User: The target is a type II toxin-antitoxin system HicA family toxin from a Deltaproteobacteria bacterium: MCVQRASGNQWKEAVRAFEKAGFRILRRKGSHCLLYKEGGALLIIPVHCAELKIGLLKKEIKKAGLTVEQFKKLL

The starting binder is an antibody Fv: VH: EVQLVQSGAEVKKPGESLKISCKGSGYSLRSQYIGWVRQMPGKGLEWMGIIKLSDSKIRYSPSFQGQVTISADKSISTAYLQWSSLKASDTAMYYCARHFNYFIFIDFWGQGTLVTVSS VL: DIQMTQSPSSLSASVGDRVTITCRASQSVGLLQNWYQQKPGKAPKLLIYAGIFDFSGVPSRFSGSGSGTDFTLTISSLQPEDFATYYCQQTASTYPTFGQGTKVEVK

Backbone model:
């Protein structure tokens, strides 16, 4: 679930950070963007959200093999 | 055009060995993931395992670990499924299947190889 | 590991009907779930992946919904070529597993 409190593209920034970690966009459809990494996990990022829920983002960060600190450095 | 062509039907007796094949074409298989799916007569689909052709890294379903051998020859874009000693309960259709990555989805299936094991 | 249970096991329907098939996972799989169609004597083919994404070339009458443990495949207006068996599959655990299948038959 998205929080409609900030202007901007937090989901785009999150996608870019995952791309820096070696993920690629597989497909975007409706409110979801799929990312994958060769030999790795499939990530699913809600799009069109001003702010991602912390619980959802933490789960995707963990699935990517990153700590929250590592992810923040890619932003 | 992507194609997965499997070897022909087999009629075997219990205790015999068997190796069936799945040859891919229409793409480079060096970064392809080829899995195997069993379907017993009148039953559903069972995922058996997968091999990454470029490095021959294999992962098995626990139900099939030690029961079959998956292998590949990347020089001819071919994956194999092998039994050292067949049982009557191995009678089934066996599909090879191209996976997007290890476990994301199966986007292409071979035509199937029917293996019949009867005493 | 993760069990996928489909409901119903079979159903009878007529051309034009709206058909729904459900799949329940024994534990949460997020959106890491797929749907396949298999006609008699043929290999399966992918319809829906990652819970909600239609695969290339799949007619728009097929849609996937749900997340976590409960997933639904909907055929909005059944066509003659849609009589088949449908399988759900999870891909969240260390190896994927299929549901037992749902057969859609001519009424």
């Amino acid at each position: 679930m998205c929080v409609q409190r900030a202007s901007g593209n937090q989901w785009k920034e999150a996608v870019r950070a995952f791309e820096k970690a070696g993920f690629r966009i597989l497909r975007r459809k409706g409110s979801h963007c799929l990312l994958y990494k060769e030999g790795g996990a499939l990530l699913i990022i809600p799009v069109h959200c001003a702010e991602l829920k912390i619980g959802l983002l933490k789960k995707e960060i963990k699935k990517a093999g990153l700590t929250v600190e590592q992810f923040k450095k890619l932003l | 055009e992507v194609q997965l062509v499997q070897s022909g039907a087999e009629v075997k007796k219990p205790g015999e060995s068997l190796k069936i094949s799945c040859k891919g074409s229409g793409y480079s298989l060096r970064s392809q993931y080829i899995g195997w799916v069993r379907q017993m007569p009148g039953k559903g689909l069972e995922w058996m395992g997968i091999i990454k052709l470029s490095d021959s890294k294999i992962r098995y379903s626990p139900s099939f670990q030690g029961q079959v051998t998956i292998s590949a020859d990347k020089s001819i874009s071919t994956a194999y499924l092998q039994w050292s000693s067949l049982k009557a309960s191995d009678t089934a259709m066996y599909y090879c299947a191209r996976h997007f990555n290890y476990f994301i989805f199966i986007d292409f299936w071979g035509q199937g190889t029917l293996v019949t094991v009867s005493s | 590991d993760i069990q996928m249970t489909q409901s119903p096991s079979s159903l009878s329907a007529s051309v034009g009907d709206r058909v729904t098939i459900t799949c329940r996972a024994s534990q949460s799989v997020g959106l890491l779930q797929n749907w396949y169609q298999q006609k008699p004597g043929k290999a399966p083919k992918l319809l829906i992946y990652a819970g909600i994404f239609d695969f290339s070339g799949v007619p728009s009458r097929f849609s996937g919904s749900g997340s976590g443990t409960d997933f639904t495949l909907t055929i909005s207006s059944l066509q003659p070529e849609d009589f088949a068996t449908y399988y759900c599959q999870q891909t969240a655990s260390t190896y994927p597993t299929f549901g037992q299948g749902t057969k859609v038959e001519v009424k």

Where do they meet?

Model: Mainly on the target's strands between L26 and I44. VL covers hydrophobic L34, L42 and I44 and the basic pair R27 and K29, while VH meets L26, Y36, L42 and the loop around E38 and G39. Numbering is sequential along each chain, and binder residues carry a VH or VL label. All structures and binding outcomes here are model predictions, not experimental findings.

User: What happens with VL L to P at position 32 and VL I to R at position 52?

Model: Predicted affinity falls sharply. In the starting design, VL L32 rests on target L42 and VL I52 on target H32. The variant has no reliable pose, so any explanation is inference: proline may distort CDR-L1, and arginine adds positive charge near an already basic patch.

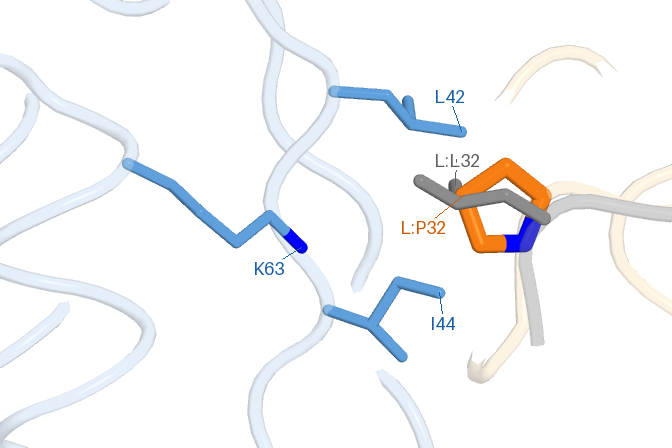
VL L32P overlaid on the earlier pose near target L42, I44 and K63, with the old side chain gray, the new one orange and target residues blue. Dashes in these pictures mark polar contacts in a single prediction; the discussion ignores those that don't recur across predictions.

User: And VH F to L at position 100 with VH I to F at position 104?

Model: Computed binding goes down. In CDR-H3, VH F100 lies against target L26 and Y36, and VH I104 against L42. The new contacts are uncertain, but both replacements are hydrophobic, so shape probably matters at one or both positions.

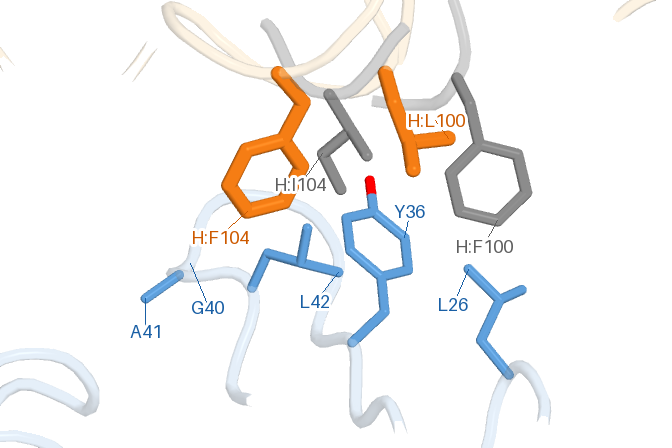
VH F100L and I104F with target L26, Y36 and L42.

User: What about VH N to A at position 101 and VL D to E at position 54?

Model: This is a poorer predicted binder. VH N101 hydrogen-bonds to the target backbone at K37, G39 and G40, while VL D54 forms salt bridges with R27 and K29. Alanine has no polar side chain, and glutamate carries the charge farther out. Without a dependable pose, the cause stays open.

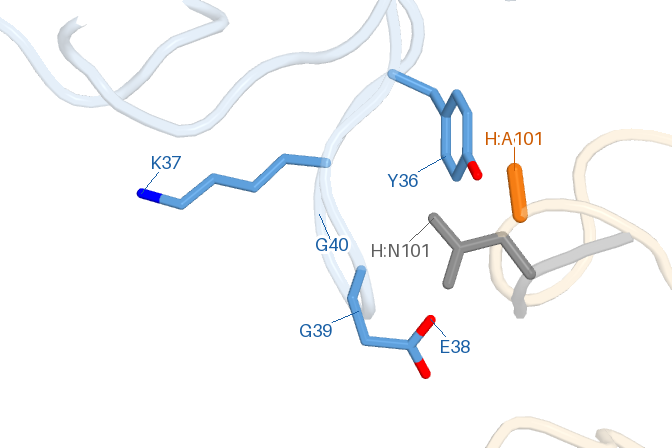
VH N101A overlaid on the earlier pose beside target K37, G39 and G40.

User: Suppose the step is VH N to Y at position 101 and VL I to K at position 52.

Model: Computed binding drops steeply, and the model cannot place the variant with confidence. A large ring may crowd the target loop that VH N101 touches. Lysine, like arginine earlier, replaces the VL I52 contact on target H32 with a positive side chain near basic residues.

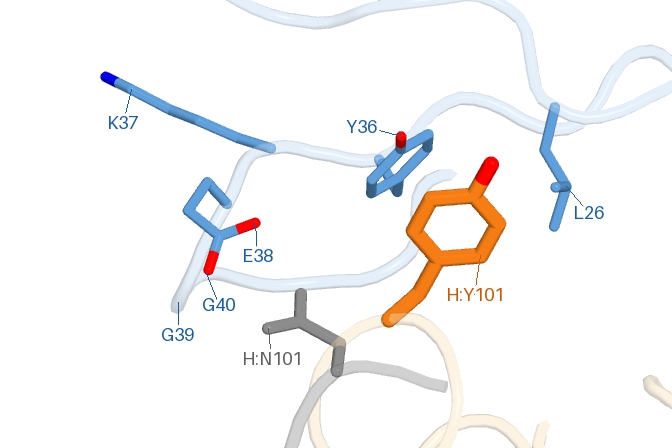
VH N101Y overlaid on the earlier pose near target Y36, K37, G39 and G40.

User: How does VH Y to A at position 33 fare with VL D to W at position 54?

Model: It is a much poorer predicted binder. Alanine removes the CDR-H1 tyrosine that hydrogen-bonds to target E38 and the G39 backbone. Tryptophan removes the charge that pairs with R27 and K29. Either loss could matter, and no trustworthy pose shows what replaces them.

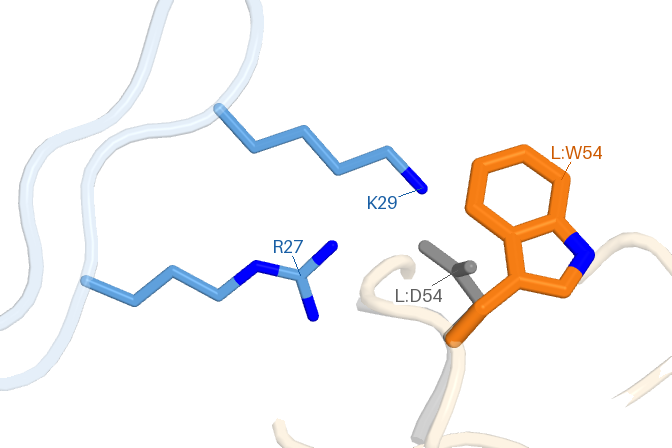
VL D54W overlaid on the earlier pose beside target R27 and K29.

User: What of VH N to A at position 101 with VH Y to K at position 102?

Model: Predicted affinity falls, so the starting Fv remains the working design. These neighbors both touch target G39, and the edits remove an amide and an aromatic ring together. That may loosen the hold on the loop, though the variant's placement is unresolved.

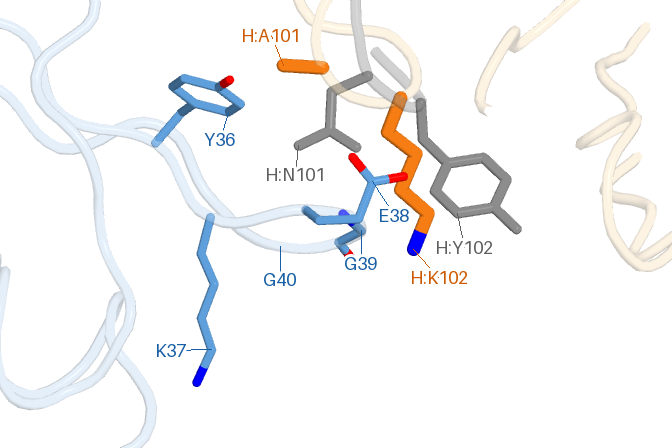
VH N101A and Y102K overlaid on the earlier pose along target Y36 to G40.

User: And VH N to A at position 101 with VL L to Y at position 32?

Model: Predicted affinity rises, and both edits enter the working design. Where VL L32 leans on target L42, the tyrosine lies against I44 and K63 and hydrogen-bonds to E60 and the I44 backbone. It thus offers both a packing surface and a polar tip, and reaches the target's helix.

VH A101 trades the asparagine's hydrogen bonds for a fit against target Y36, G40 and L42. VL L31 gains contact with H32 and VL A50 with I44, while VH Y33 lets go of E38 and VH Y102 of G39. The grip appears to shift toward VL. Since the alanine also occurs in two losing pairs, it seems to depend on its partner, but neither edit is tested alone.

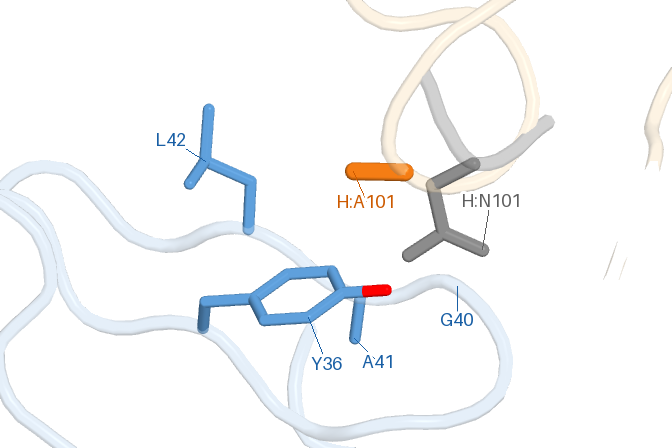
VH N101A with target Y36, G40 and L42, the old binder overlaid on the new pose.

User: What comes of VL L to M at position 31 and VL Y to P at position 95?

Model: Computed binding goes up, and both are kept. The methionine touches target H32 and I44 just as the leucine does, and neither residue at VL 95, in CDR-L3, makes steady contact. The contacts therefore don't explain the gain. A more adaptable side chain or a stiffer loop is only a possibility.

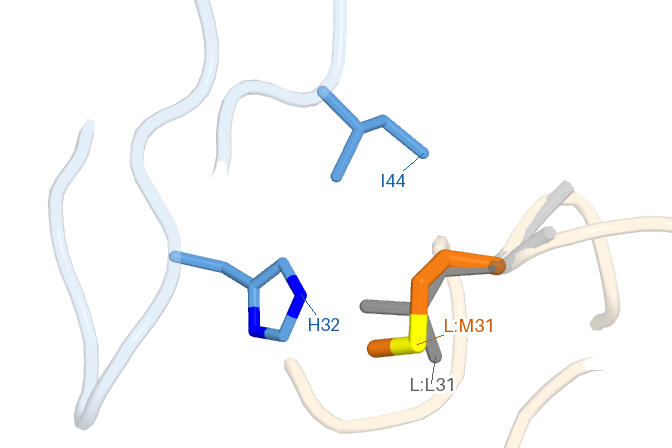
VL L31M with target H32 and I44.

User: How about VH Y to K at position 102 and VL D to E at position 54?

Model: The result is a poorer predicted binder than the working design. VH Y102 now has no steady target contact, and the lysine only grazes G40. VL E54 retains both salt bridges and the backbone hydrogen bond to R27, so the contacts offer no clear cause.

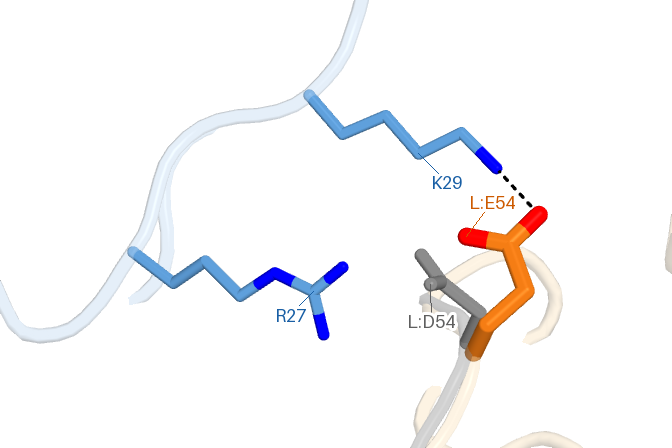
VL D54E with target R27 and K29.

User: Take VH S to N at position 31, VL G to D at position 30 and VL A to D at position 92.

Model: This is a better predicted binder, and all three carry forward. VL G30 has no steady contact, whereas the aspartate meets target L56 and forms a salt bridge with K59. VL A92 only brushes K63, but VL D92 pairs with both K59 and K63 and hydrogen-bonds to K63 through its backbone.

Matching these helix lysines with acids plausibly outweighs the costs: VL D30 sits near the like-charged target E60, VH N31 gives up the serine's hydrogen bond to E38, and VL Y32 loses one to the L42 backbone.

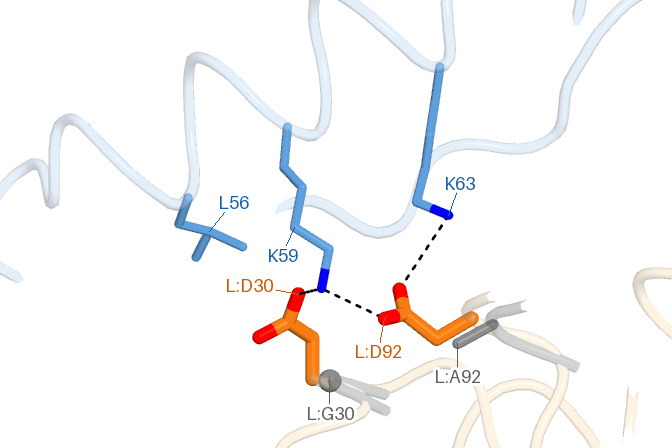
VL G30D and A92D with target L56, K59 and K63.

User: What about VH F to Y at position 100, VL D to I at position 30 and VL F to Y at position 53?

Model: Predicted affinity falls a long way. VL I30 keeps target L56 but cannot pair with K59. VH Y100 holds Y36 and loses L26, while VH A101 slips from Y36 to G40. In CDR-L2, VL Y53 gains hydrogen bonds to the K29 and H32 backbone but loses packing on R28 and H32, and VL D54 loses its K29 salt bridge. The new hydrogen bonds apparently cannot repay the lost packing and charge pairs.

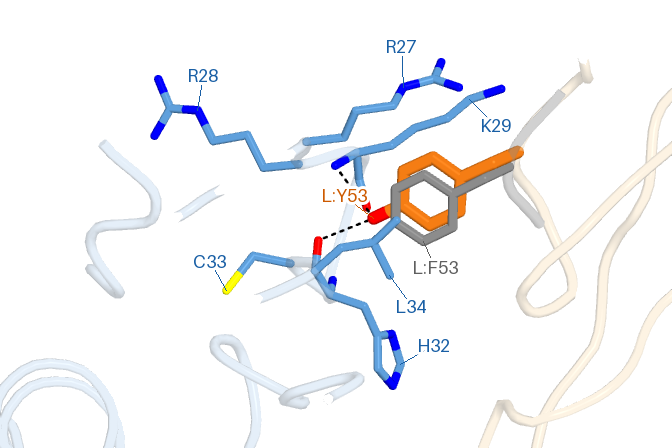
VL F53Y with target R27, R28, K29, H32 and L34.

User: And VH K to Y at position 52 with VH F to Y at position 103?

Model: Computed binding stays about the same, and neither edit is adopted. VH K52, salt-bridged to target E38 at the start, now only skims G39. Its replacement makes no steady contact, nor does either ring at VH 103, which fits the lack of effect.

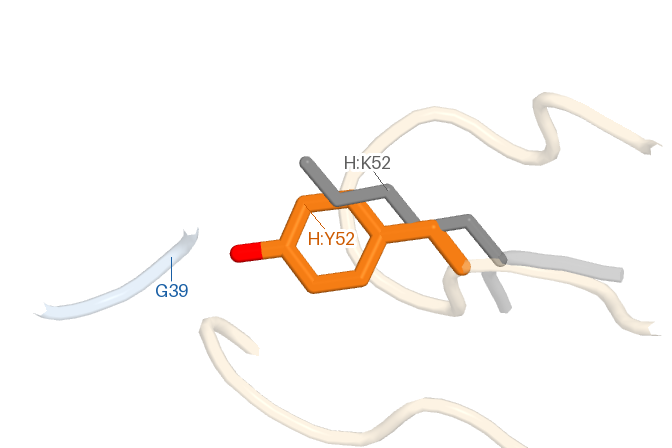
VH K52Y near target G39.

User: What does VH Y to F at position 33 do with VL D to E at position 54?

Model: Predicted affinity is essentially unchanged, and the working design stands. VH Y33 hardly reaches target G39, and the phenylalanine settles against G40, so the hydroxyl looks dispensable here. VL E54 keeps its K29 salt bridge and backbone bond to R27 but loses the R27 salt bridge. Glutamate is tolerated in this pairing.

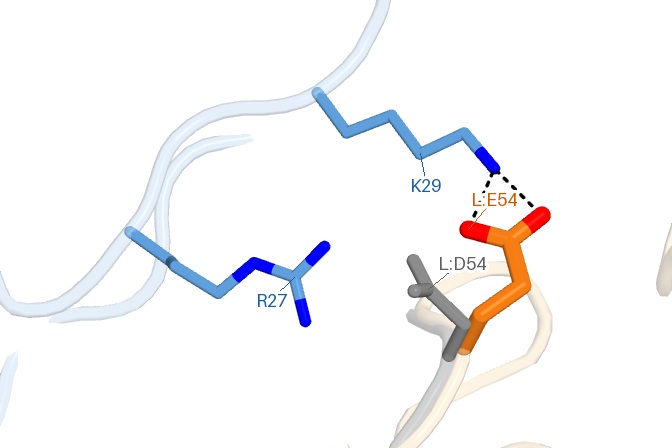
VL D54E beside target R27 and K29.

User: And VL I to S at position 52 with VL D to E at position 54?

Model: Computed binding goes down. VL I52 now packs against target K29 and hydrogen-bonds to it through the backbone, and serine keeps only that bond. VL E54 preserves the aspartate's contacts, and VL A50 picks up L34. Lost cover over the lysine's hydrocarbon stem is the likelier cause, although glutamate may contribute.

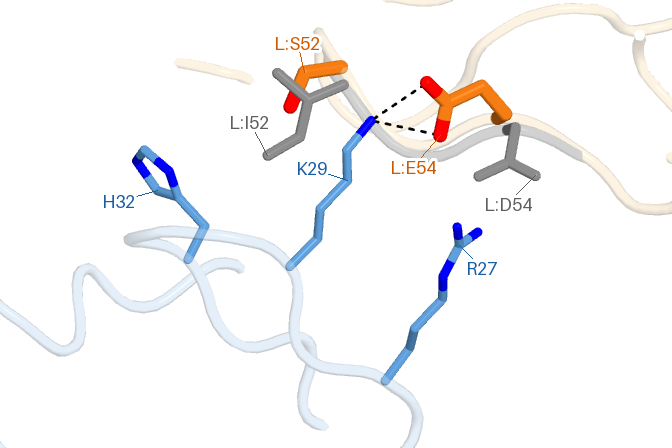
VL I52S and D54E with target R27, K29 and H32.

User: What about VH K to Y at position 52 and VH S to G at position 54?

Model: Predicted affinity holds roughly level, so these are left out. The tyrosine loses the lysine's faint touch on target G39, and neither serine nor glycine at VH 54 makes steady contact. CDR-H2 seems peripheral in this pose.

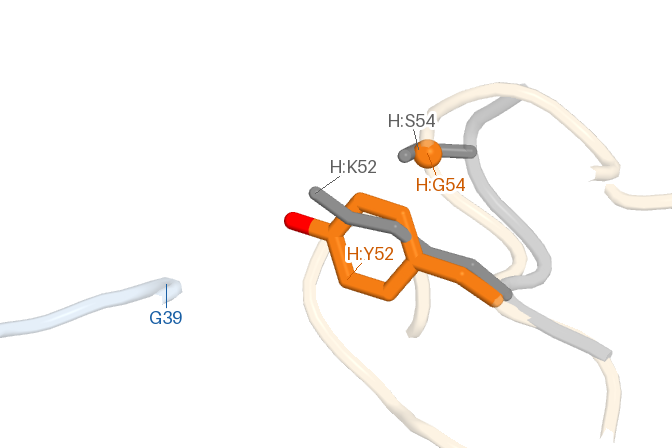
VH K52Y and S54G near target G39.

User: Which design is best overall, and what does this target want?

Model: The best is the working design, carrying VH N31 and A101 with VL D30, M31, Y32, D92 and P95: VH: EVQLVQSGAEVKKPGESLKISCKGSGYSLRNQYIGWVRQMPGKGLEWMGIIKLSDSKIRYSPSFQGQVTISADKSISTAYLQWSSLKASDTAMYYCARHFAYFIFIDFWGQGTLVTVSS VL: DIQMTQSPSSLSASVGDRVTITCRASQSVDMYQNWYQQKPGKAPKLLIYAGIFDFSGVPSRFSGSGSGTDFTLTISSLQPEDFATYYCQQTDSTPPTFGQGTKVEVK

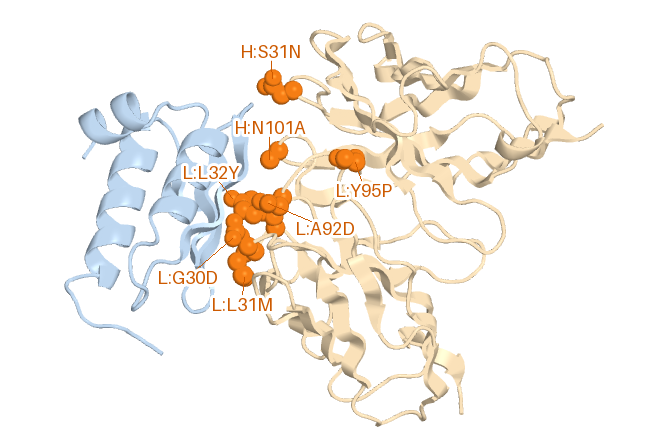
The whole final complex, with the target pale blue, the binder pale orange and side chains that differ from the start as orange spheres.

It is a far better predicted binder than the start, though its interface is modelled with only moderate confidence. Because edits come in groups, individual preferences are inferences.

The predictions favor a hydrophobic center with acids on two sides. VH F100, a small VH A101 and VH I104 cover target L26, Y36 and L42, while VL M31, Y49, A50 and F53 cover H32, L34 and I44. VL Y32 links I44 to the helix at E60 and K63. On one side, VL D30 and D92 answer K59 and K63. On the other, VL D54 answers R27 and K29, with nonpolar VL I52 against K29.

They argue against removing the acids at VL 30 or 54, putting a basic residue or serine at VL 52, placing proline at VL 32, adding bulk at VH 101 or 104, and replacing the phenylalanines at VH 100 and VL 53.